# Mutating a minibinder against a Yanofskybacteria phosphatase-domain protein

The target, a phosphotyrosine protein phosphatase I domain-containing protein from Candidatus Yanofskybacteria: MSKLKLLFVCTANINRSRTAEDLLKGSDRYEVQSAGIKKHDQGKQVVTQELVDWADIIFVMDEDHDRHASILQERFGAGKEKVCILCVPDIYAKGDKVLAELLRSRLTAHGIIFR

The starting binder, 74 residues long: QSKEFKKLLKKALKEAEKIYKIYKKNKRARKIFEYFYKKFLRLKKKKKGTVKEVERALLNFLEIAKLFIKVENQ

The two are predicted to dock like this:
Amino acid sequence: MSKLKLLFVCTANINRSRTAEDLLKGSDRYEVQSAGIKKHDQGKQVVTQELVDWADIIFVMDEDHDRHASILQERFGAGKEKVCILCVPDIYAKGDKVLAELLRSRLTAHGIIFR
Amino acid sequence: QSKEFKKLLKKALKEAEKIYKIYKKNKRARKIFEYFYKKFLRLKKKKKGTVKEVERALLNFLEIAKLFIKVENQ
């Protein structure tokens, strides 16, 4: 029995996607990773085809401004069956309490279980 | 731009100003206001902006503002 694999994507993999990963790291239900669309010195990693293929579900932070879902489709062929858009703006530091509560709310709305 | 589009944008800007006036000295509140205010202004200037785009941005703003107020009042 394998855990559902979740990939969290933002632009630089510094704040939004890292916070989402931290909320679910150590879960009995999910394997979680995070990545950025762009390489950044403070980011953990950049999205690769291997990461996209590994994921069962990809949660992207924003489409309207950051175009995360469009970029994943264009560069890696990740379609709408795999990608969910959370609509989280890039205005928060890693671990900000409002950011964490927003992520919990939107991930729960997409069926993610927090204990 | 349609009448519905203009009316919704006016509402969105008014709601953003209300939050800003209450919390204008709070740095986190100013970041929320500035982000969404800029977004609403860009939508106003967009020749082919849609009601759906404004509605999505307004709902996102209202939810984020509600969470901010909840966190600040803990």

The target site combines nonpolar residues (Pro89, Ile91 and Tyr92 in a loop, Val98 and Leu102 in a helix) with polar ones such as Asp64, His65, Asp96, Glu101 and Arg106. The binder meets it with helices 2 and 3.

All structures and changes in binding described here are computed, not measured. Each step applies mutations to the template, the best binder so far, and compares the variant with it.

## Step 1. Glu63→Arg + Phe68→Leu + Val71→Ile

On binder helix 3, Glu63 forms a salt bridge with target Arg106, Phe68 rests against target Val98, and Val71 meets target Lys97 and Val98.

In a word, the prediction is worse, and by a wide margin. No reliable complex emerges. Placing a positive charge opposite target Arg106 is a plausible cause, although the other mutations may contribute.

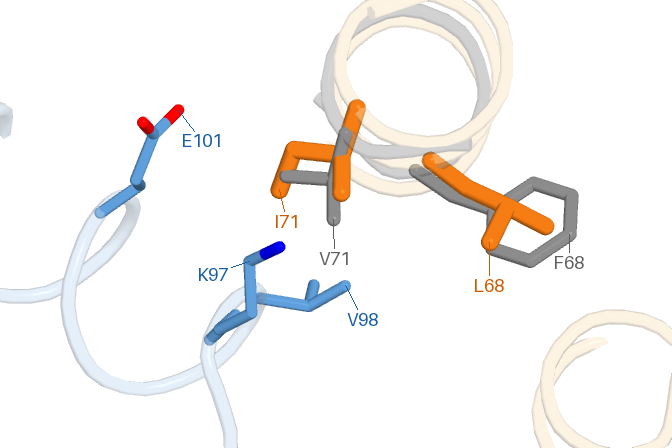
Val71→Ile and Phe68→Leu beside target Lys97, Val98 and Glu101, with old side chains gray, new ones orange and target residues blue. Only one of the repeated predictions is pictured each time, with dashes for its possible hydrogen bonds; the discussion ignores those that don't recur across predictions.

## Step 2. Ile32→Val + Arg42→His + Asn60→Asp

On helix 2, Ile32 contacts target Ile91 and Arg42 grazes target His65. On helix 3, Asn60 hydrogen-bonds to target Arg106 and the backbone of target Cys87.

This variant is predicted to bind far worse, and its placement is uncertain. Aspartate lacks asparagine's amide hydrogen donor, which may matter for the backbone bond.

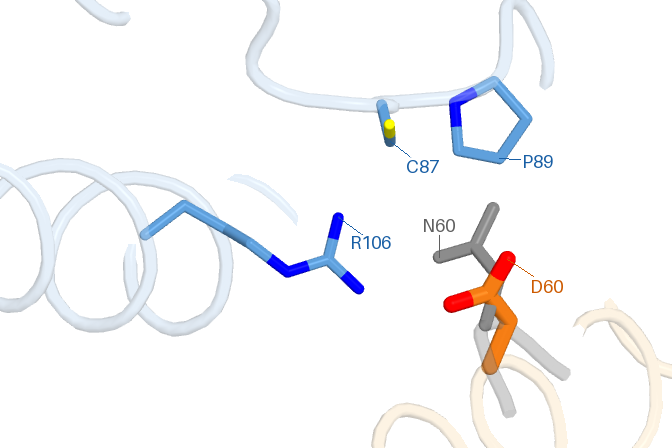
Asn60→Asp beside target Cys87, Pro89 and Arg106.

## Step 3. Tyr35→Gln + Ile64→Met + Val71→Ala

Tyr35, on helix 2, covers target Pro89 and Ile91. Ile64, on helix 3, lies against target Pro89 and Leu102, and Val71 against target Lys97 and Val98.

Predicted affinity declines sharply, leaving no dependable binding geometry. Losing a ring, a branched side chain and part of another together probably erodes the nonpolar fit.

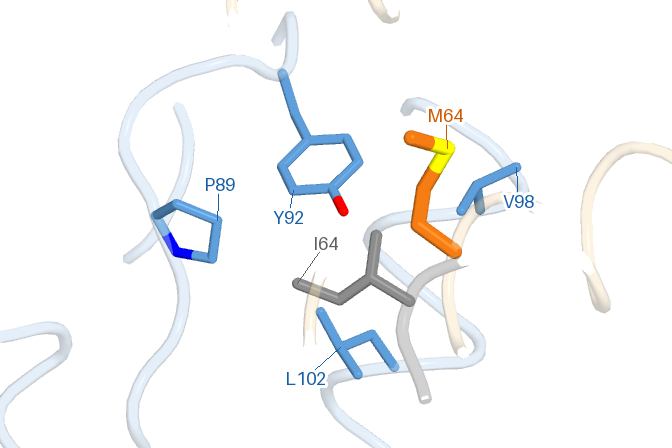
Ile64→Met beside target Pro89, Tyr92, Val98 and Leu102.

## Step 4. Glu63→Lys + Phe68→Tyr + Val71→Trp

Glu63 pairs with target Arg106, while Phe68 and Val71 share target Val98.

The modelled variant greatly underperforms the template and finds no convincing position. Charge reversal at 63 may again be responsible, as may crowding by the much larger tryptophan.

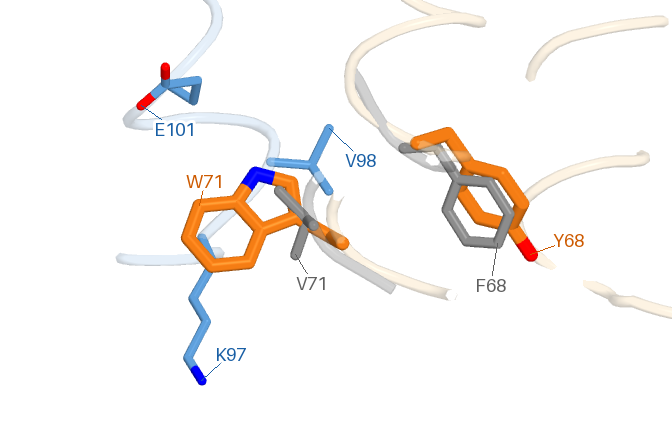
Val71→Trp and Phe68→Tyr beside target Lys97, Val98 and Glu101.

## Step 5. Ile32→Phe + Ile64→Tyr

Ile32 touches target Ile91, and Ile64 touches target Pro89 and Leu102.

The variant is expected to bind far less strongly. Its docking is unresolved, but one or both rings may be too bulky for spaces that accommodate isoleucine.

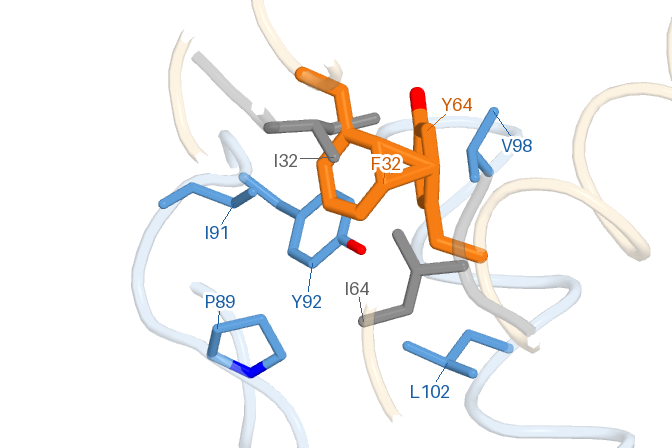
Ile64→Tyr and Ile32→Phe beside target Pro89, Ile91, Tyr92, Val98 and Leu102.

## Step 6. Ile32→Val + Lys39→Met + Phe68→Trp

Ile32 and Phe68 contact target Ile91 and Val98, respectively. Lys39, on helix 2, forms a salt bridge with target Asp64.

Relative to the template, the predicted association weakens. Val32 and Trp68 keep their partners, but Met39 makes no lasting contact. The likely cost is giving up the salt bridge with nothing in its place.

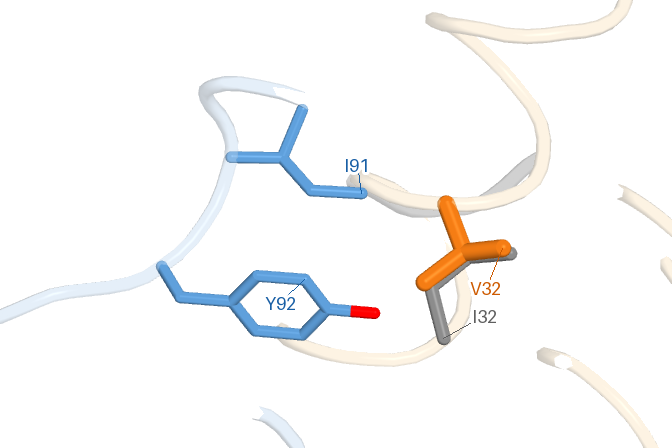
Ile32→Val beside target Ile91 and Tyr92.

## Step 7. Lys31→Val + Glu63→Leu + Leu67→Ile

Lys31, on helix 2, only brushes target Ile91. Glu63 pairs with target Arg106, and Leu67, a turn further along helix 3, lies against target Glu101 and Leu102.

The computed verdict is much worse, with no trustworthy complex. Leucine cannot form the salt bridge at 63, so removing that charge may be damaging even without reversing it.

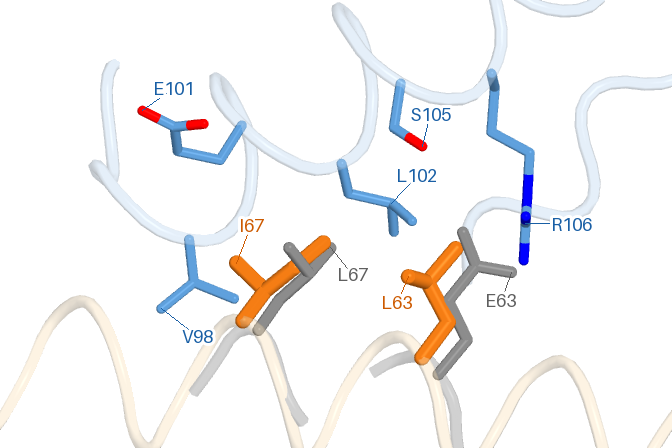
Leu67→Ile and Glu63→Leu beside target Val98, Glu101, Leu102, Ser105 and Arg106.

## Step 8. Arg28→Lys + Ile64→Val + Phe68→Tyr

Arg28, on helix 2, forms a salt bridge with target Asp96. Ile64 contacts target Pro89 and Leu102, and Phe68 contacts target Val98.

This variant is predicted to bind far worse and cannot be placed with confidence. Each mutation is conservative, yet losing a methyl group or adding a hydroxyl might upset a close fit.

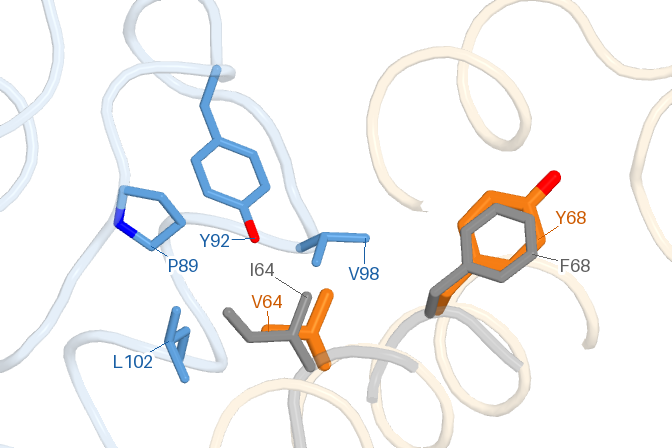
Ile64→Val and Phe68→Tyr beside target Pro89, Tyr92, Val98 and Leu102.

## Step 9. Glu63→Thr + Leu67→Phe + Phe68→Tyr

These neighbors face the target helix: Glu63 meets its Arg106, Leu67 its Glu101 and Leu102, and Phe68 its Val98.

Computed affinity falls steeply, and no credible arrangement remains. Threonine is short and uncharged, presumably a poor partner for arginine, while the larger residues may crowd the surface.

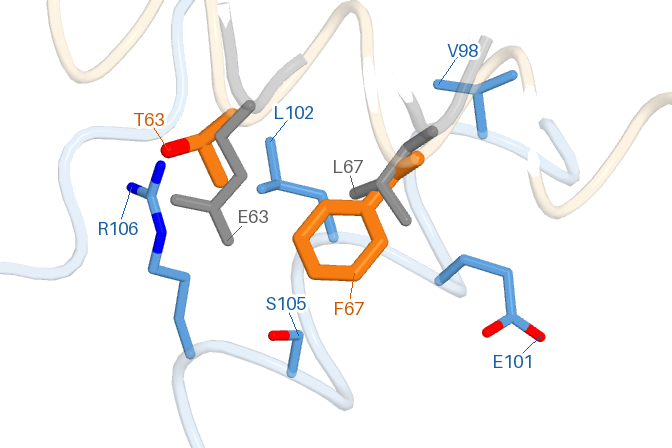
Leu67→Phe and Glu63→Thr beside target Val98, Glu101, Leu102, Ser105 and Arg106.

## Step 10. Phe5→Ala + Leu67→Val

Phe5, on helix 1, has no persistent contact with the target. Leu67 touches target Glu101 and Leu102.

The modelled variant outperforms the template and replaces it. Val67 keeps both partners, and binder Val71 now also reaches target Glu101. The shorter side chain may let helix 3 settle closer, though an indirect effect of Ala5, still away from the interface, cannot be excluded.

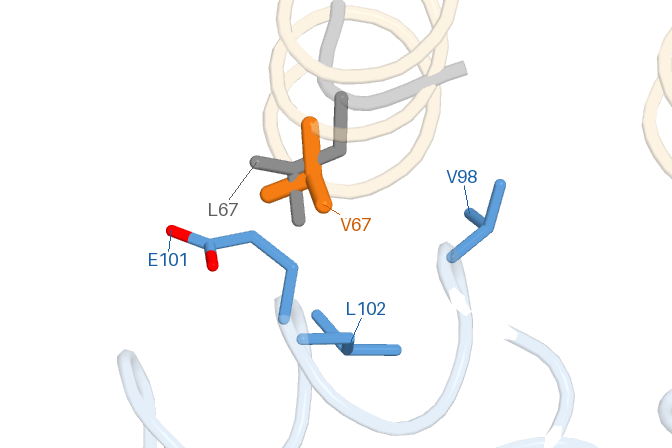
Leu67→Val beside target Val98, Glu101 and Leu102.

## Step 11. Arg28→Gly + Glu63→Gln + Phe68→Ile

In the new template, Arg28 pairs with target Asp96 and leans on target Val98. Glu63 pairs with target Arg106, and Phe68 touches target Val98.

The variant is expected to bind much less strongly. Gly28 loses contact, Gln63 offers target Arg106 only a hydrogen bond, and Ile68 keeps its partner. Binder Ile32 gains target Tyr92 and binder Lys70 gains target Glu101, but these apparently cannot offset the lost charge pairing and bulk.

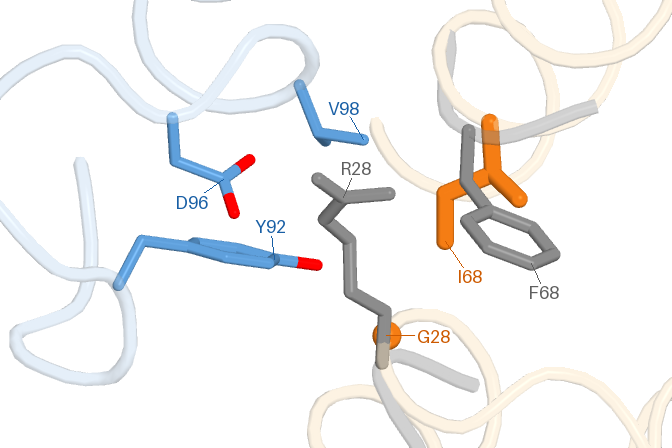
Arg28→Gly and Phe68→Ile beside target Tyr92, Asp96 and Val98.

## Step 12. Val67→Thr + Val71→Met

Val67 contacts target Glu101 and Leu102, and Val71 contacts target Val98 and Glu101.

These mutations weaken the predicted association. Both positions keep their partners and Met71 adds target Lys97, but binder Phe68 leaves target Val98 and binder Arg28 no longer nestles against target Asp96. Threonine's hydroxyl may suit target Leu102 poorly, or methionine may displace its neighbors.

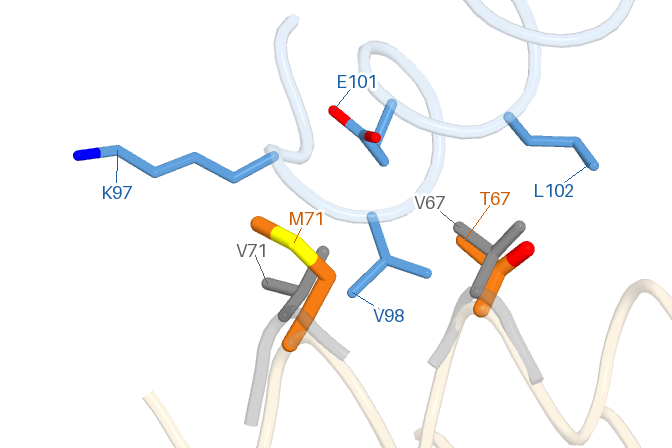
Val71→Met and Val67→Thr beside target Lys97, Val98, Glu101 and Leu102.

## Step 13. Lys10→Arg + Arg28→Leu + Lys39→Tyr

Lys10, on helix 1, lies outside the interface. Arg28 and Lys39 form salt bridges with target Asp96 and Asp64, respectively.

In a word, the prediction is better, and all three mutations enter the template. Leu28 sits against target Tyr92 and Val98, Tyr39 hydrogen-bonds to target Asp64, and binder Lys31 settles onto target Ile91. Arg10 stays clear. Unlike the earlier Gly28 and Met39, these residues replace salt bridges with other interactions, which may explain the gain.

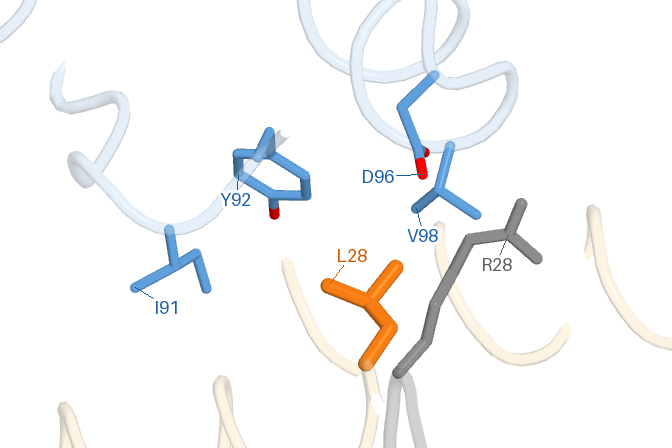
Arg28→Leu beside target Ile91, Tyr92, Asp96 and Val98.

## Step 14. Tyr35→Arg + Arg42→Met + Phe68→Gln

Tyr35 covers target Pro89 and Ile91, Arg42 skims target His65, and Phe68 meets target Val98.

This variant is predicted to bind far worse. The binder shifts, with Arg35 pairing with target Asp96, touching target Tyr92 and hydrogen-bonding to the target Ile91 backbone. Met42 meets target His65 and Asp90, and Gln68 stays by target Val98. However, binder Leu28 and Lys31 lose their contacts, suggesting that the new bonds come at the expense of nonpolar packing.

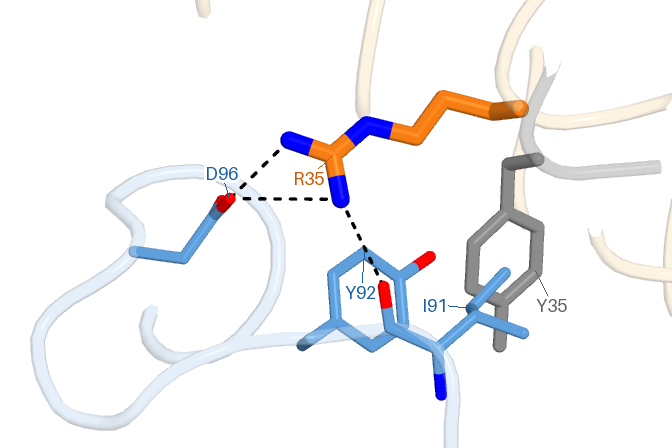
Tyr35→Arg beside target Ile91, Tyr92 and Asp96, with the old binder laid onto the new pose.

## Step 15. Tyr39→His + Glu63→Tyr + Val67→Ile

Tyr39 hydrogen-bonds to target Asp64, Glu63 pairs with target Arg106, and Val67 touches target Glu101 and Leu102.

Predicted affinity drops markedly. His39 turns to target His65, and Ile67 keeps its partners. Tyr63 spreads over target Leu102, Ser105 and Arg106, hydrogen-bonding to the serine. This probably fails to repay the loss of the salt bridge and of binder Asn60's bond to the target Cys87 backbone.

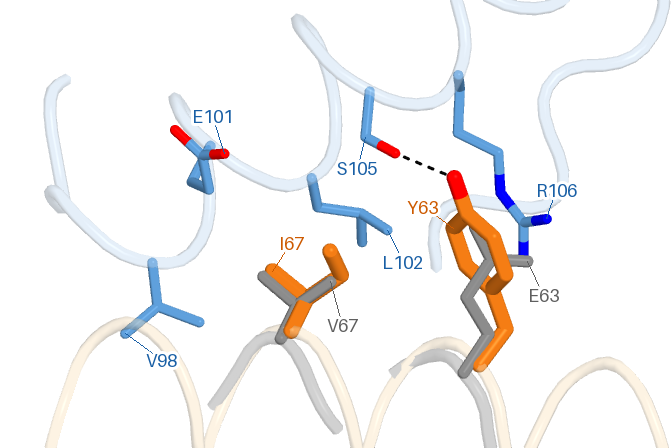
Val67→Ile and Glu63→Tyr beside target Val98, Glu101, Leu102, Ser105 and Arg106.

## Step 16. Lys31→Leu + Ile32→Phe

Both original residues rest against target Ile91.

The modelled variant falls far short of the template. Leu31 keeps the contact, but Phe32 hardly makes it. Binder Tyr39 also loses its bond to target Asp64, and binder Phe68 leaves target Val98. As in step 5, a ring at 32 may fit badly, here perhaps disturbing the wider interface.

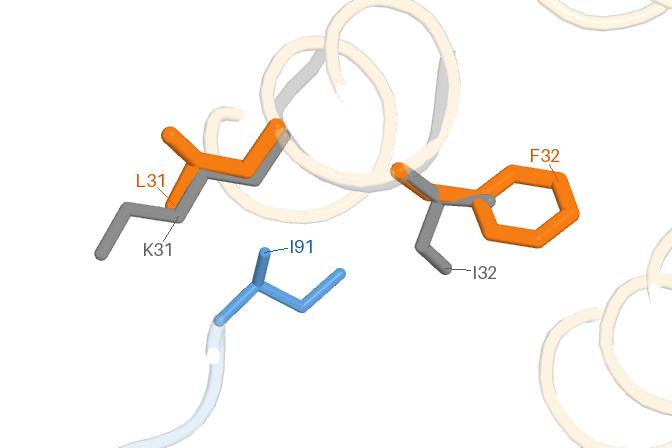
Ile32→Phe and Lys31→Leu beside target Ile91.

## Step 17. Asn60→Ala + Glu63→Lys + Lys70→Val

Asn60 bonds to target Arg106 and the target Cys87 backbone. Glu63 and Lys70 form salt bridges with target Arg106 and Glu101, respectively.

The variant is expected to bind far less strongly, and no reliable complex forms. The new side chains are ill suited to any of these polar links, and Lys63 probably repels target Arg106.

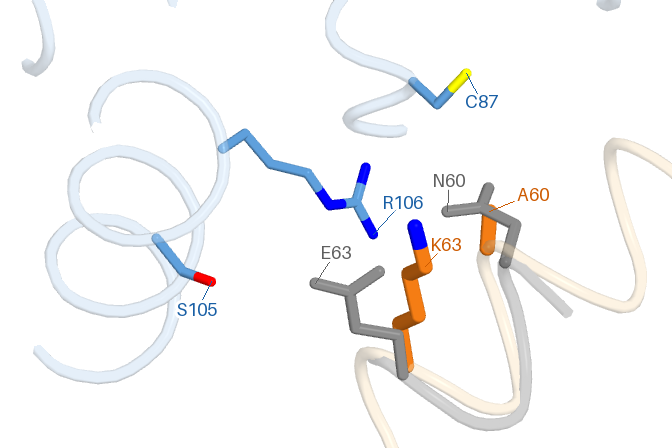
Asn60→Ala and Glu63→Lys beside target Cys87, Ser105 and Arg106.

## Step 18. Ile19→Phe + Ile22→Lys + Tyr35→His

Ile19 and Ile22, on helix 1, make no sustained target contact. Tyr35 covers target Pro89 and Ile91.

These mutations strengthen the predicted association, and the variant becomes the template. His35 keeps both partners and adds target His65, while binder Leu28 gains target Ile91. The gain comes although binder Tyr39 loses its hydrogen bond and binder Phe68 its contact. A smaller ring may fit the loop better, but Phe19 and Lys22, still outside the interface, could act indirectly.

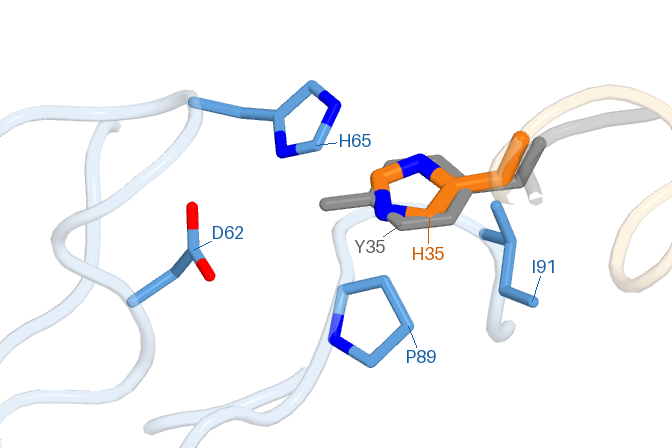
Tyr35→His beside target Asp62, His65, Pro89 and Ile91.

## Step 19. Leu13→Met + Ala29→Gly + Arg56→Lys

Leu13 (helix 1) and Ala29 (helix 2) do not engage the target. Arg56, on helix 3, forms a salt bridge with target Asp64.

The computed verdict is neutral, so the template is unchanged. Lys56 preserves the salt bridge, and the other positions remain out of contact. Either positive side chain appears to serve at 56.

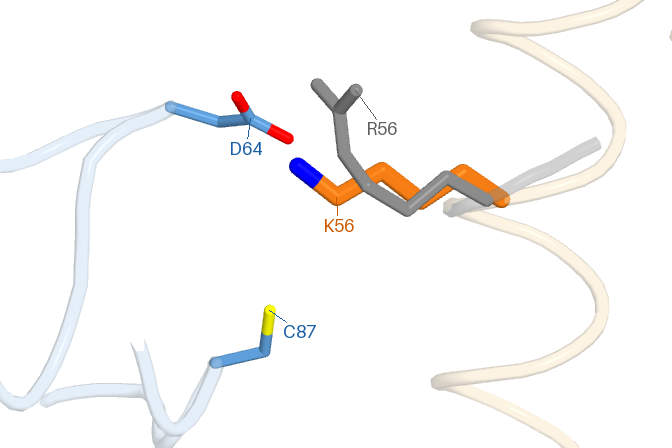
Arg56→Lys beside target Asp64 and Cys87.

## The final design

The best design comes from step 18 and carries the mutations of steps 10, 13 and 18. It is predicted to bind far better than the starting binder, through a confidently modelled interface.

Its sequence: QSKEAKKLLRKALKEAEKFYKKYKKNKLARKIFEHFYKYFLRLKKKKKGTVKEVERALLNFLEIAKVFIKVENQ

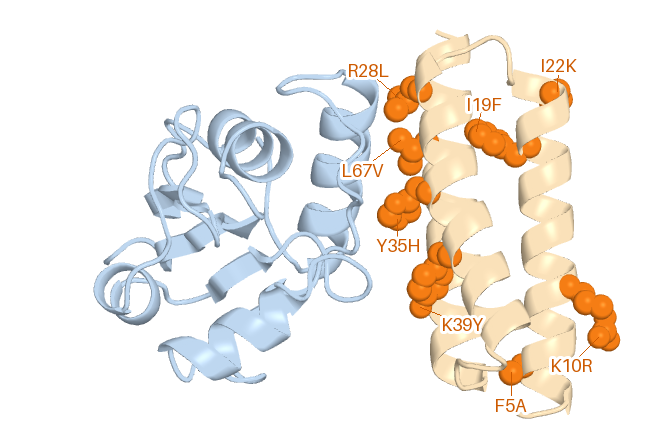
The final complex, with the target pale blue, the binder pale orange and side chains that differ from the start as orange spheres.

## What this target favors

Because mutations came in groups, preferences at single positions are inferences. The predictions favor modestly sized nonpolar side chains in the middle of the site. Binder Leu28 covers target Ile91, Tyr92 and Val98, with binder Lys31 and Ile32 also against that isoleucine. Binder Ile64, Val67 and Val71 run from target Pro89 along the target helix. Rings are favored at 35 and 39, where binder histidine meets target His65, Pro89 and Ile91, and binder tyrosine meets target Asp64 and His65.

Around this packing, the predictions favor matched polar partners: a positive residue at 56 for target Asp64, asparagine at 60 for target Arg106 and the Cys87 backbone, glutamate at 63 for target Arg106, and lysine at 70 for target Glu101.

They disfavor replacing binder Glu63, putting large rings at 32 or 64, and surrendering a salt bridge without a compensating contact. Every variant that changes binder Phe68 also fares worse, although that residue has no steady contact in the final model. Above all, the predictions favor new contacts that leave the central packing and the bonds to target Arg106 intact.